The patch of the endoribonuclease YbeY covered by this nanobody runs from an acidic helix, across the face of a β-sheet, to a loop bearing a tryptophan. It offers many negative charges, with hydrophobic side chains scattered among them. Every binding effect described here is a computer's prediction, and the structures are computed too, with nothing measured.

The target sequence: MSTIVIDYQTESIPDDWLYPAEWRIQRWLDCALTVLAIDEALEVTIRLVDNDEITELNAEYRGKNAPTNVLSFPCDWDLPEEPRLLGDIVIAVQIVNQEAKAQKKKMEQHWAHMTIHGLLHLLDYDHIEEKEAQIMEDLERTILAQLGFPDPYCA

The starting nanobody: QVQLQESGGGLVQAGGSLRLSCTASGRSFSLYVMGWFRQAPGKDREFVAAIGGRGTRTDNAGSVKGRFTISRDNAKNTVYLQMNSLKPEDTAVYYCAAALGRRGLRAEDFRYWGQGTQVTVSS

The predicted pose of the binder on its target:
Amino acid sequence: MSTIVIDYQTESIPDDWLYPAEWRIQRWLDCALTVLAIDEALEVTIRLVDNDEITELNAEYRGKNAPTNVLSFPCDWDLPEEPRLLGDIVIAVQIVNQEAKAQKKKMEQHWAHMTIHGLLHLLDYDHIEEKEAQIMEDLERTILAQLGFPDPYCA
Amino acid sequence: QVQLQESGGGLVQAGGSLRLSCTASGRSFSLYVMGWFRQAPGKDREFVAAIGGRGTRTDNAGSVKGRFTISRDNAKNTVYLQMNSLKPEDTAVYYCAAALGRRGLRAEDFRYWGQGTQVTVSS
Repeated sequence: MSTIVIDYQTESIPDDWLYPAEWRIQRWLDCALTVLAIDEALEVTIRLVDNDEITELNAEYRGKNAPTNVLSFPCDWDLPEEPRLLGDIVIAVQIVNQEAKAQKKKMEQHWAHMTIHGLLHLLDYDHIEEKEAQIMEDLERTILAQLGFPDPYCA
Repeated sequence: QVQLQESGGGLVQAGGSLRLSCTASGRSFSLYVMGWFRQAPGKDREFVAAIGGRGTRTDNAGSVKGRFTISRDNAKNTVYLQMNSLKPEDTAVYYCAAALGRRGLRAEDFRYWGQGTQVTVSS
């Protein structure tokens, strides 16, 4: 079984905002690595941010002056160290919670989906082209089903 | 936008030590790869050291391995370069640099730069 170490950063948002406890994130990522058959020691940062912070990061990284729900910053640093540093998943708390409410999804279901989505981007999956999007979405469905969540792409 | 400000440069005798500091603006500091580069007169800017956002991963140019140590304090938005056993060939302007979503450790991979601080090592 692979082990993934999480650096869970919540310092930039108010303590009274609703977001998952770290042990939930750990469970979701452990399940994802099992489904992906990844058997190596990994490290990831998960940073929770407000809409203003993610807008600044999105403008800098993708050239888009708009908020987004999740950004992933892969680590391509070619160093032979364990655990392997995957990079950063940055999650906009307000947007993810608003999306869950608007889509009538349980908060945990939507947060798990967004977290797994961010992980797959760090692992170099992409949904820009139609074929790649299908592969990524199928993996997300499989991982979420293993966690007991419904298909996130089903109306 | 990240703004970077170096400090700690100066004149030092060969064999001596200096510690450079670089402070960064903003609240996303822990996501940036921070680096130090240097430029001697008439030469290209060269990589010195880099540190990942958490501070657990570092890389040093071969010419400074064992002598220079990069570190960071994310609570203070500061990156440091501890320079020991300084040699006259370490004389240069030292630049702090930052990158988000890094591809490599060349100068062109870093988007933000400080104005530099002079380090002069006398023989």

Residues are numbered sequentially along each chain, without an antibody numbering scheme. Each step mutates the baseline, meaning the best design up to that point.

## Step 1: R54Y

The binder's R54, in CDR2, rests against the target's D7 and forms a salt bridge with E43. Does R54Y do anything to predicted binding? Yes, it weakens it. Tyrosine still reaches D7, but the salt bridge is gone. A neutral ring is probably a poor substitute for a positive charge between these acidic strand residues.

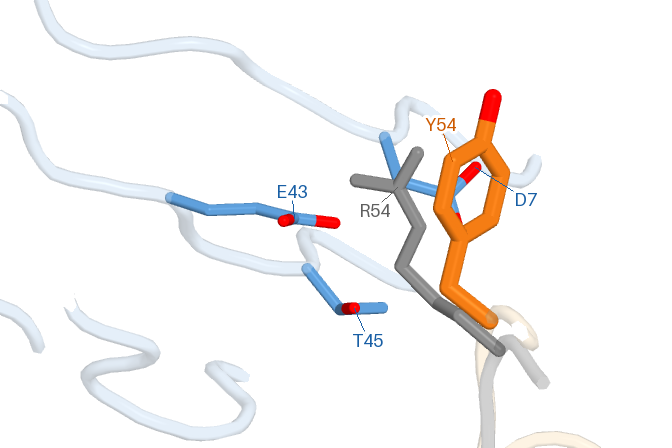
R54Y beside the target's D7, E43 and T45, with the old side chain in gray, the new one in orange and target residues in blue. Only one of the repeated predictions is pictured each time, with dashes for its possible hydrogen bonds; some don't hold up in repeat predictions, and the text doesn't count them.

## Step 2: I51S and G52N

In the binder's CDR2, I51 and G52 only graze the target's W77. After I51S and G52N, does predicted binding go down? No, it goes up, and the pair becomes the baseline.

S51 remains at the margin, while N52 settles against the target's W77 and L85. The binder's R102 loses its hold on W77. Filling space where glycine had no side chain could explain the gain, though neither mutation is tested alone.

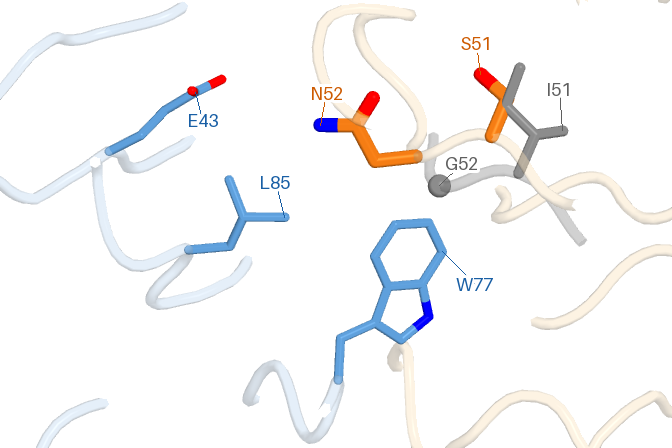
G52N and I51S, with the target's E43, W77 and L85.

## Step 3: S28K and V33T

In CDR1, the binder's S28 hydrogen-bonds to E53 on the target's helix, and V33 leans on the target's W77. Is the variant with S28K and V33T predicted to bind more tightly or more loosely than the baseline? Far more loosely.

K28 trades the E53 bond for contact with L57 and a salt bridge to E60. T33 still meets W77, while the binder's D59 loses the target's L79. Either mutation could be responsible, but a new salt bridge evidently does not guarantee a better design.

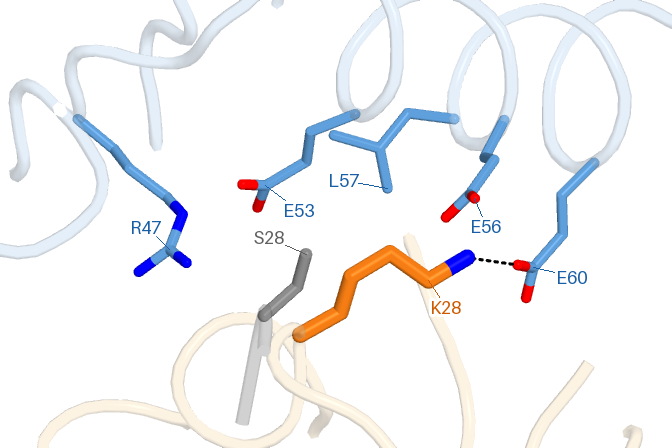
S28K among the target's R47, E53, E56, L57 and E60.

## Step 4: S28R

The binder's S28 still has its hydrogen bond to the target's E53. If the binder carried S28R alone, would predicted binding get stronger? No, it would weaken sharply. The model cannot place this variant with confidence, so there are no new contacts to interpret. Arginine complements the helix's charge, but may be too long for a spot that serine fits.

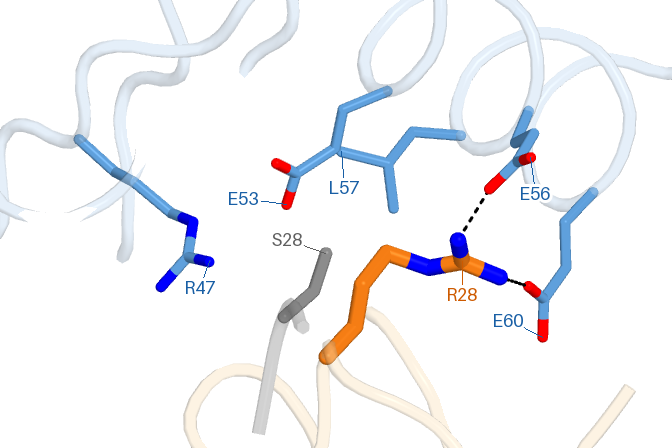
S28R with the target's R47, E53, E56, L57 and E60.

## Step 5: S28L

S28L replaces the same binder serine, the partner of the target's E53, with a hydrophobic side chain. Would that make the binder better? Probably not; the prediction looks worse.

L28 lies against E53 and L57 but cannot make the hydrogen bond. Elsewhere, the binder's Q1, R57 and L100 gain contacts with the target's E56, E43 and L57, respectively, without rescuing the design. Together with the lysine and arginine results, this suggests that position 28 suits a short hydrogen-bonding side chain.

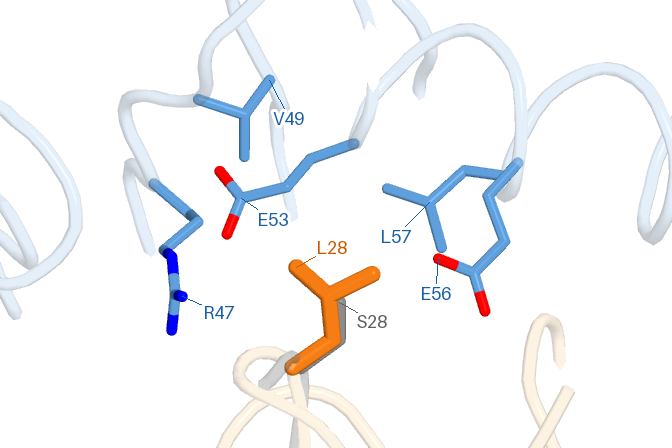
S28L near the target's R47, V49, E53, E56 and L57.

## Step 6: S51G and R57S

The binder's S51 only brushes the target's W77. Its CDR2 neighbor R57 lies along the target's L79, E81 and L85, forms a salt bridge with E81, and hydrogen-bonds to the backbone of E81 and P83. Do S51G and R57S help the binder stick? No, they make predicted binding worse.

G51 stays peripheral, and S57 merely skims W77, L79 and L85. The binder also loses T56's bond to E43 and D59's contact with L79. Serine is probably too short to engage the target's loop, although the glycine may contribute to the loss.

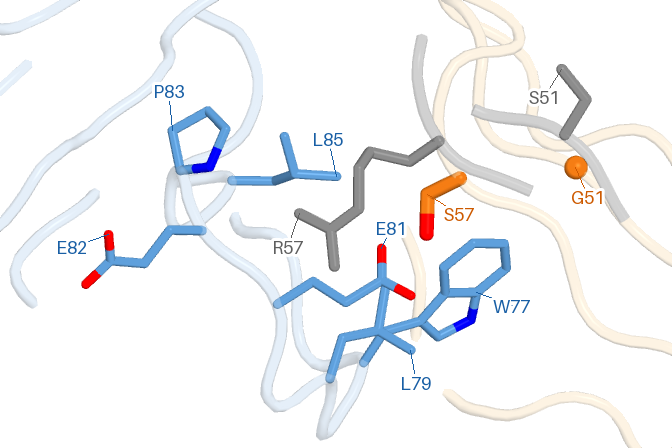
R57S and S51G beside the target's W77, L79, E81, P83 and L85.

## Step 7: Y32S and L100E

The binder's Y32, in CDR1, touches and hydrogen-bonds to the target's E60. L100, in CDR3, sits against E60 and F73. Do Y32S and L100E change predicted binding at all? Yes, they weaken it greatly.

No reliable bound arrangement emerges. Removing an aromatic ring could be costly, as could putting a negative charge beside E60 and the hydrophobic F73. This step cannot separate the two.

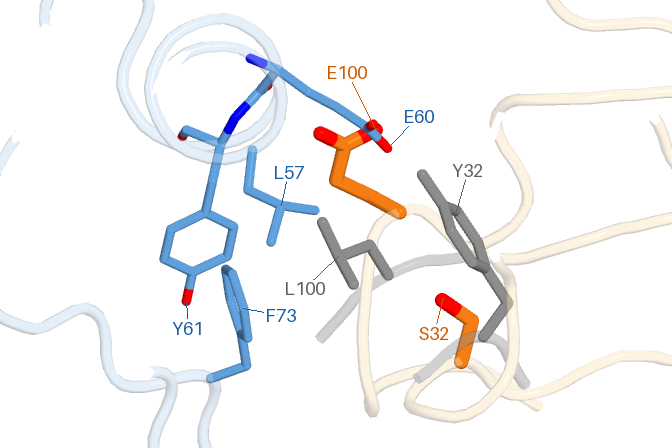
L100E and Y32S laid onto the earlier design's pose, with the target's L57, E60, Y61 and F73.

## Step 8: S28T and L31N

The binder's S28 bonds to the target's E53, while L31 nestles among R47, L57, D88 and V90, largely on the sheet. With S28T and L31N, does predicted binding drop? Yes, a long way.

The position of the bound variant is too uncertain to read contacts from. Polar asparagine may be ill suited to leucine's niche, and threonine's extra methyl may crowd position 28, but neither explanation is tested separately.

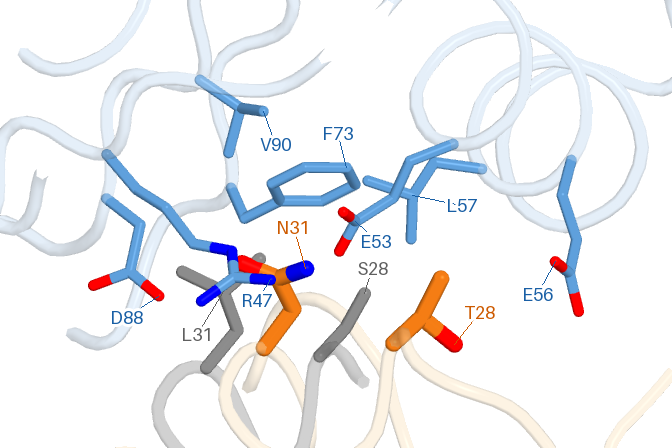
L31N and S28T with the target's R47, E53, L57, F73, D88 and V90.

## Step 9: R102G

The binder's R102, in CDR3, now makes only glancing contact with the target's loop from P74 to W77. Is the R102G variant expected to bind more tightly or more loosely? More tightly, so it becomes the baseline.

G102 forms backbone-to-backbone hydrogen bonds with the target's P74 and D76. The binder's L100 gains contact with L57 and Y61, and its R111 with E60. Shedding an underused side chain probably lets the two main chains approach and pair.

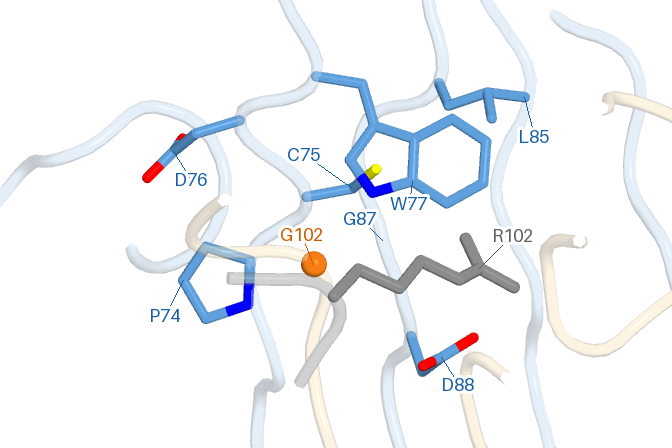
R102G next to the target's P74, C75, D76 and W77.

## Step 10: L105N

Further along CDR3, the binder's L105 rests on the target's W77. Would predicted binding get stronger with L105N? Yes, it would, and this mutation is carried forward.

N105 has no lasting contact with the target. The binder's S30 gains hydrogen bonds to Q9 and E11, while its Y32, R57 and L100 lose close contact with E60, L79 and L57, respectively. The binder may be settling differently, but these contacts do not clearly explain the improvement.

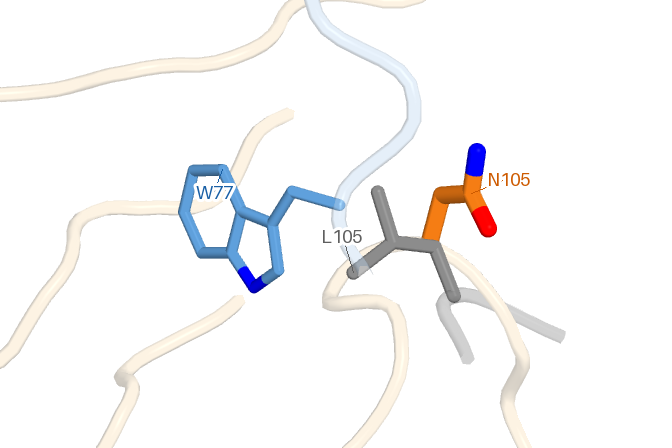
L105N and the target's W77.

## Step 11: L31I and G102K

The binder's L31 sits against the target's R47, D88 and V90, and G102 pairs with the backbone of P74 and D76. Would L31I and G102K make a better binder? Probably not; the computed result is worse.

I31 keeps R47 and D88 but loses V90. K102 reaches W77 and retains the D76 bond, but gives up the one to P74. Each mutation sacrifices a contact, so the different branching of isoleucine and the bulk of lysine are both plausible causes.

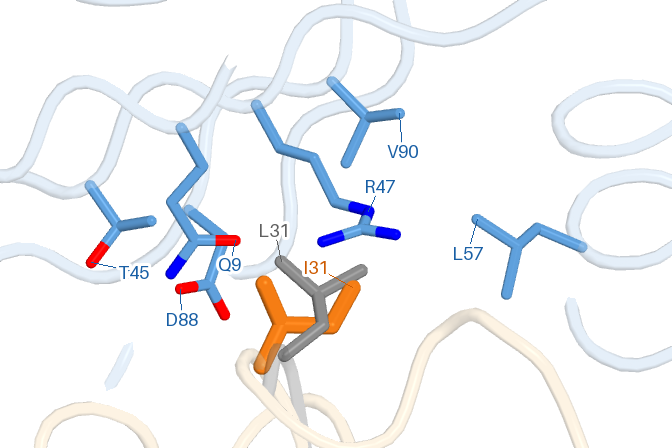
L31I among the target's Q9, T45, R47, L57, D88 and V90.

## Step 12: R57K and A99G

The binder's R57 touches the target's E81 and L85, with a salt bridge to E81 and hydrogen bonds to the backbone of E81 and P83. A99, in CDR3, has no persistent target contact. Do R57K and A99G make the binder stick better? Yes, predicted binding improves, and both join the baseline.

K57 loses the salt bridge but keeps the backbone bonds, and lies against W77, L79 and L85. G99 lightly touches the target's Y61, and the binder's A50 loses W77. Lysine seems to offer a useful combination of hydrocarbon stem and hydrogen-bonding tip, though the gain belongs to the pair.

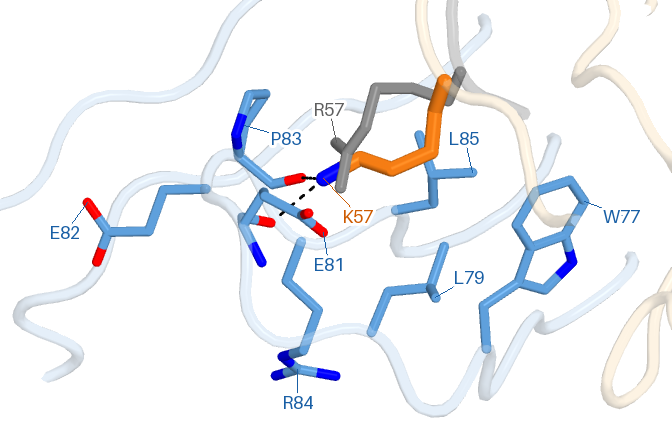
R57K along the target's W77, L79, E81, P83 and L85.

## Step 13: R111K

The binder's R111, in CDR3, lies against the target's E60 and Y61 and hydrogen-bonds to E60's backbone. Does R111K affect predicted binding? Not really, it's about neutral, and the baseline keeps arginine. Lysine makes the same contacts, suggesting that either long, positive side chain can do this job.

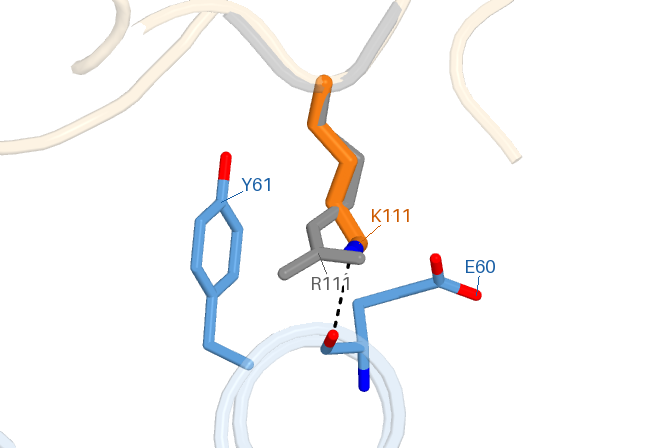
R111K beside the target's E60 and Y61.

## Step 14: G101A

The binder's G101, in CDR3, just brushes the target's F73, P74 and C75. After G101A, does predicted binding fall? Yes, it does.

The added methyl presses against F73 and P74, while the binder's Y32 and A50 gain contact with Y61 and W77, respectively. These additions do not explain the decline. One possibility is that the loop needs glycine's flexibility next to the backbone pairing at position 102.

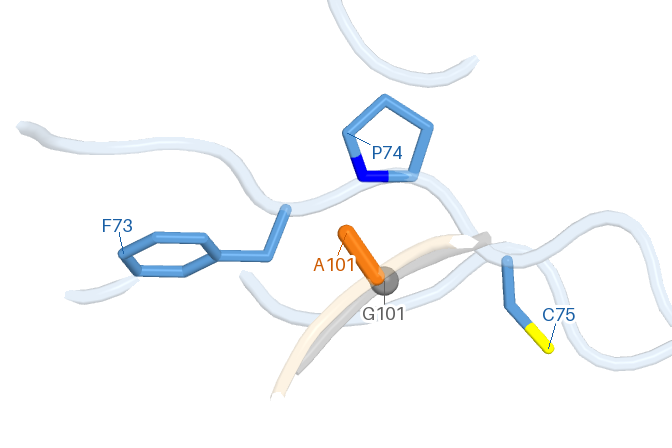
G101A facing the target's F73, P74 and C75.

## Step 15: Y32F

By now, the binder's Y32 is only in light contact with the target's L57, E60 and Y61. Is Y32F predicted to tighten or loosen binding? Neither; it binds about as well, and the baseline is unchanged.

F32 still skims L57 and Y61. The binder's R27 and R111 gain salt bridges to E56 and E60, respectively, while its Y112 loses a hydrogen bond to E60. The hydroxyl at position 32 appears dispensable in this design.

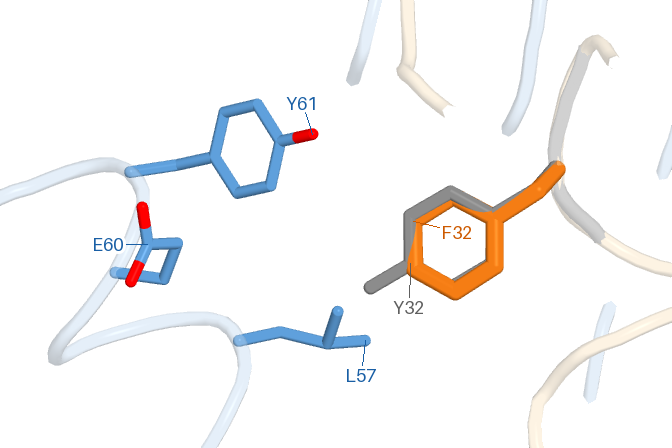
Y32F near the target's L57, E60 and Y61.

## Step 16: R27H and G102H

The binder's R27, in CDR1, rests on the target's E53, forms salt bridges with D50 and E53, and bonds to R47 through its backbone. G102 pairs with the target's P74 and D76. If the binder carried R27H and G102H, would predicted binding strengthen? No, it would be much weaker.

H27 touches E53 and hydrogen-bonds to E56, but the salt bridges and the R47 bond disappear. H102 keeps only the P74 bond. The binder's L100 also loses Y61 and its D59 loses L79, while L31 and A50 gain L57 and W77. A mostly neutral histidine at 27 and added bulk at 102 could each contribute.

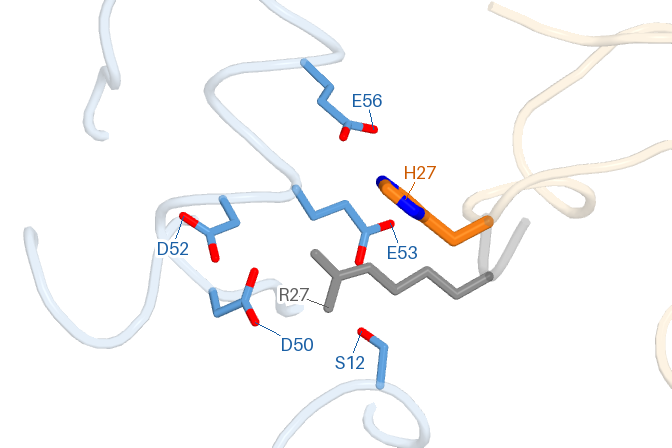
R27H with the target's S12, D50, D52, E53 and E56.

## Step 17: R27K

The binder's R27 again starts with its salt bridges to the target's D50 and E53 and its backbone bond to R47. Would R27K improve the binder? Probably not; the prediction looks about the same, so arginine stays.

K27 keeps the R47 bond and the D50 salt bridge, and still touches E53, though without a salt bridge. A long, positive side chain that reaches D50 seems to be enough.

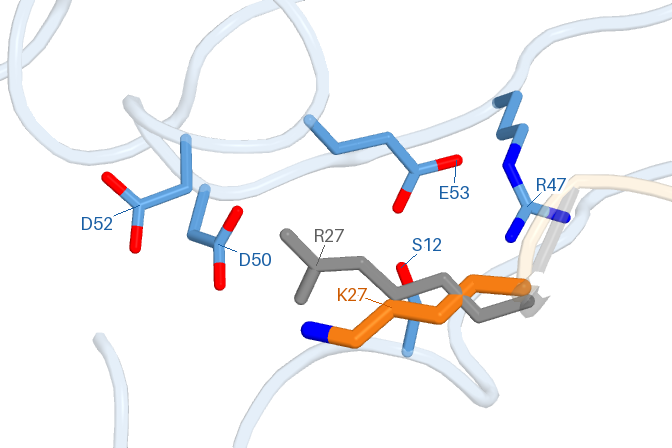
R27K with the target's S12, R47, D50, D52 and E53.

## What this target wants

The best design is the baseline from step 12, carrying I51S, G52N, R57K, A99G, R102G and L105N. It is predicted to bind far better than the starting nanobody, with a confidently modelled interface.

Its sequence: QVQLQESGGGLVQAGGSLRLSCTASGRSFSLYVMGWFRQAPGKDREFVAASNGRGTKTDNAGSVKGRFTISRDNAKNTVYLQMNSLKPEDTAVYYCAAGLGGRGNRAEDFRYWGQGTQVTVSS

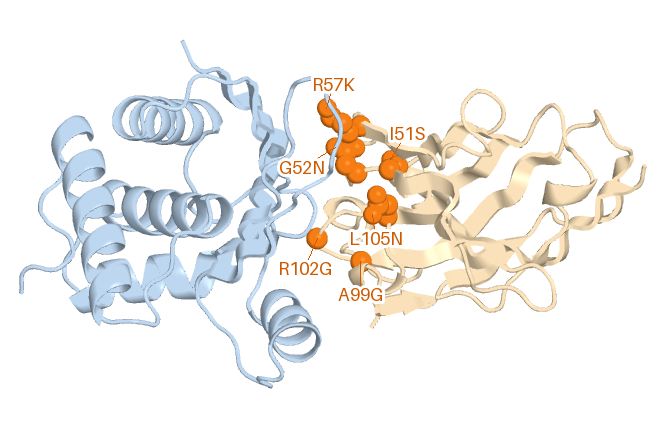
The whole final complex, with the target in pale blue, the binder in pale orange and side chains that differ from the start as orange spheres.

The predictions favor positive charge at particular binder positions: arginine or lysine at 27 for the target's D50, either one at 111 against E60 and Y61, and arginine at 54 for E43. Position 57 appears to need a long side chain that can bond to the backbone of the target's E81 and P83.

They also favor a close fit, with serine at binder position 28 for the target's E53, and glycines at 101 and 102, where CDR3 meets the target's backbone. The best design keeps L31 on the sheet, L100 against the target's Y61 and F73, and N52 against L85, although those positions were only changed in pairs. Position 32 accepts tyrosine or phenylalanine, and 105 does better with asparagine than leucine.

The predictions argue against larger side chains at 28, 101 and 102, and against giving up the charge at 54 or, less certainly, at 27. Polar replacements for L31 and L100 look risky too. Acidic as this surface is, extra positive charge is no general remedy: its value appears to depend on whether the side chain fits.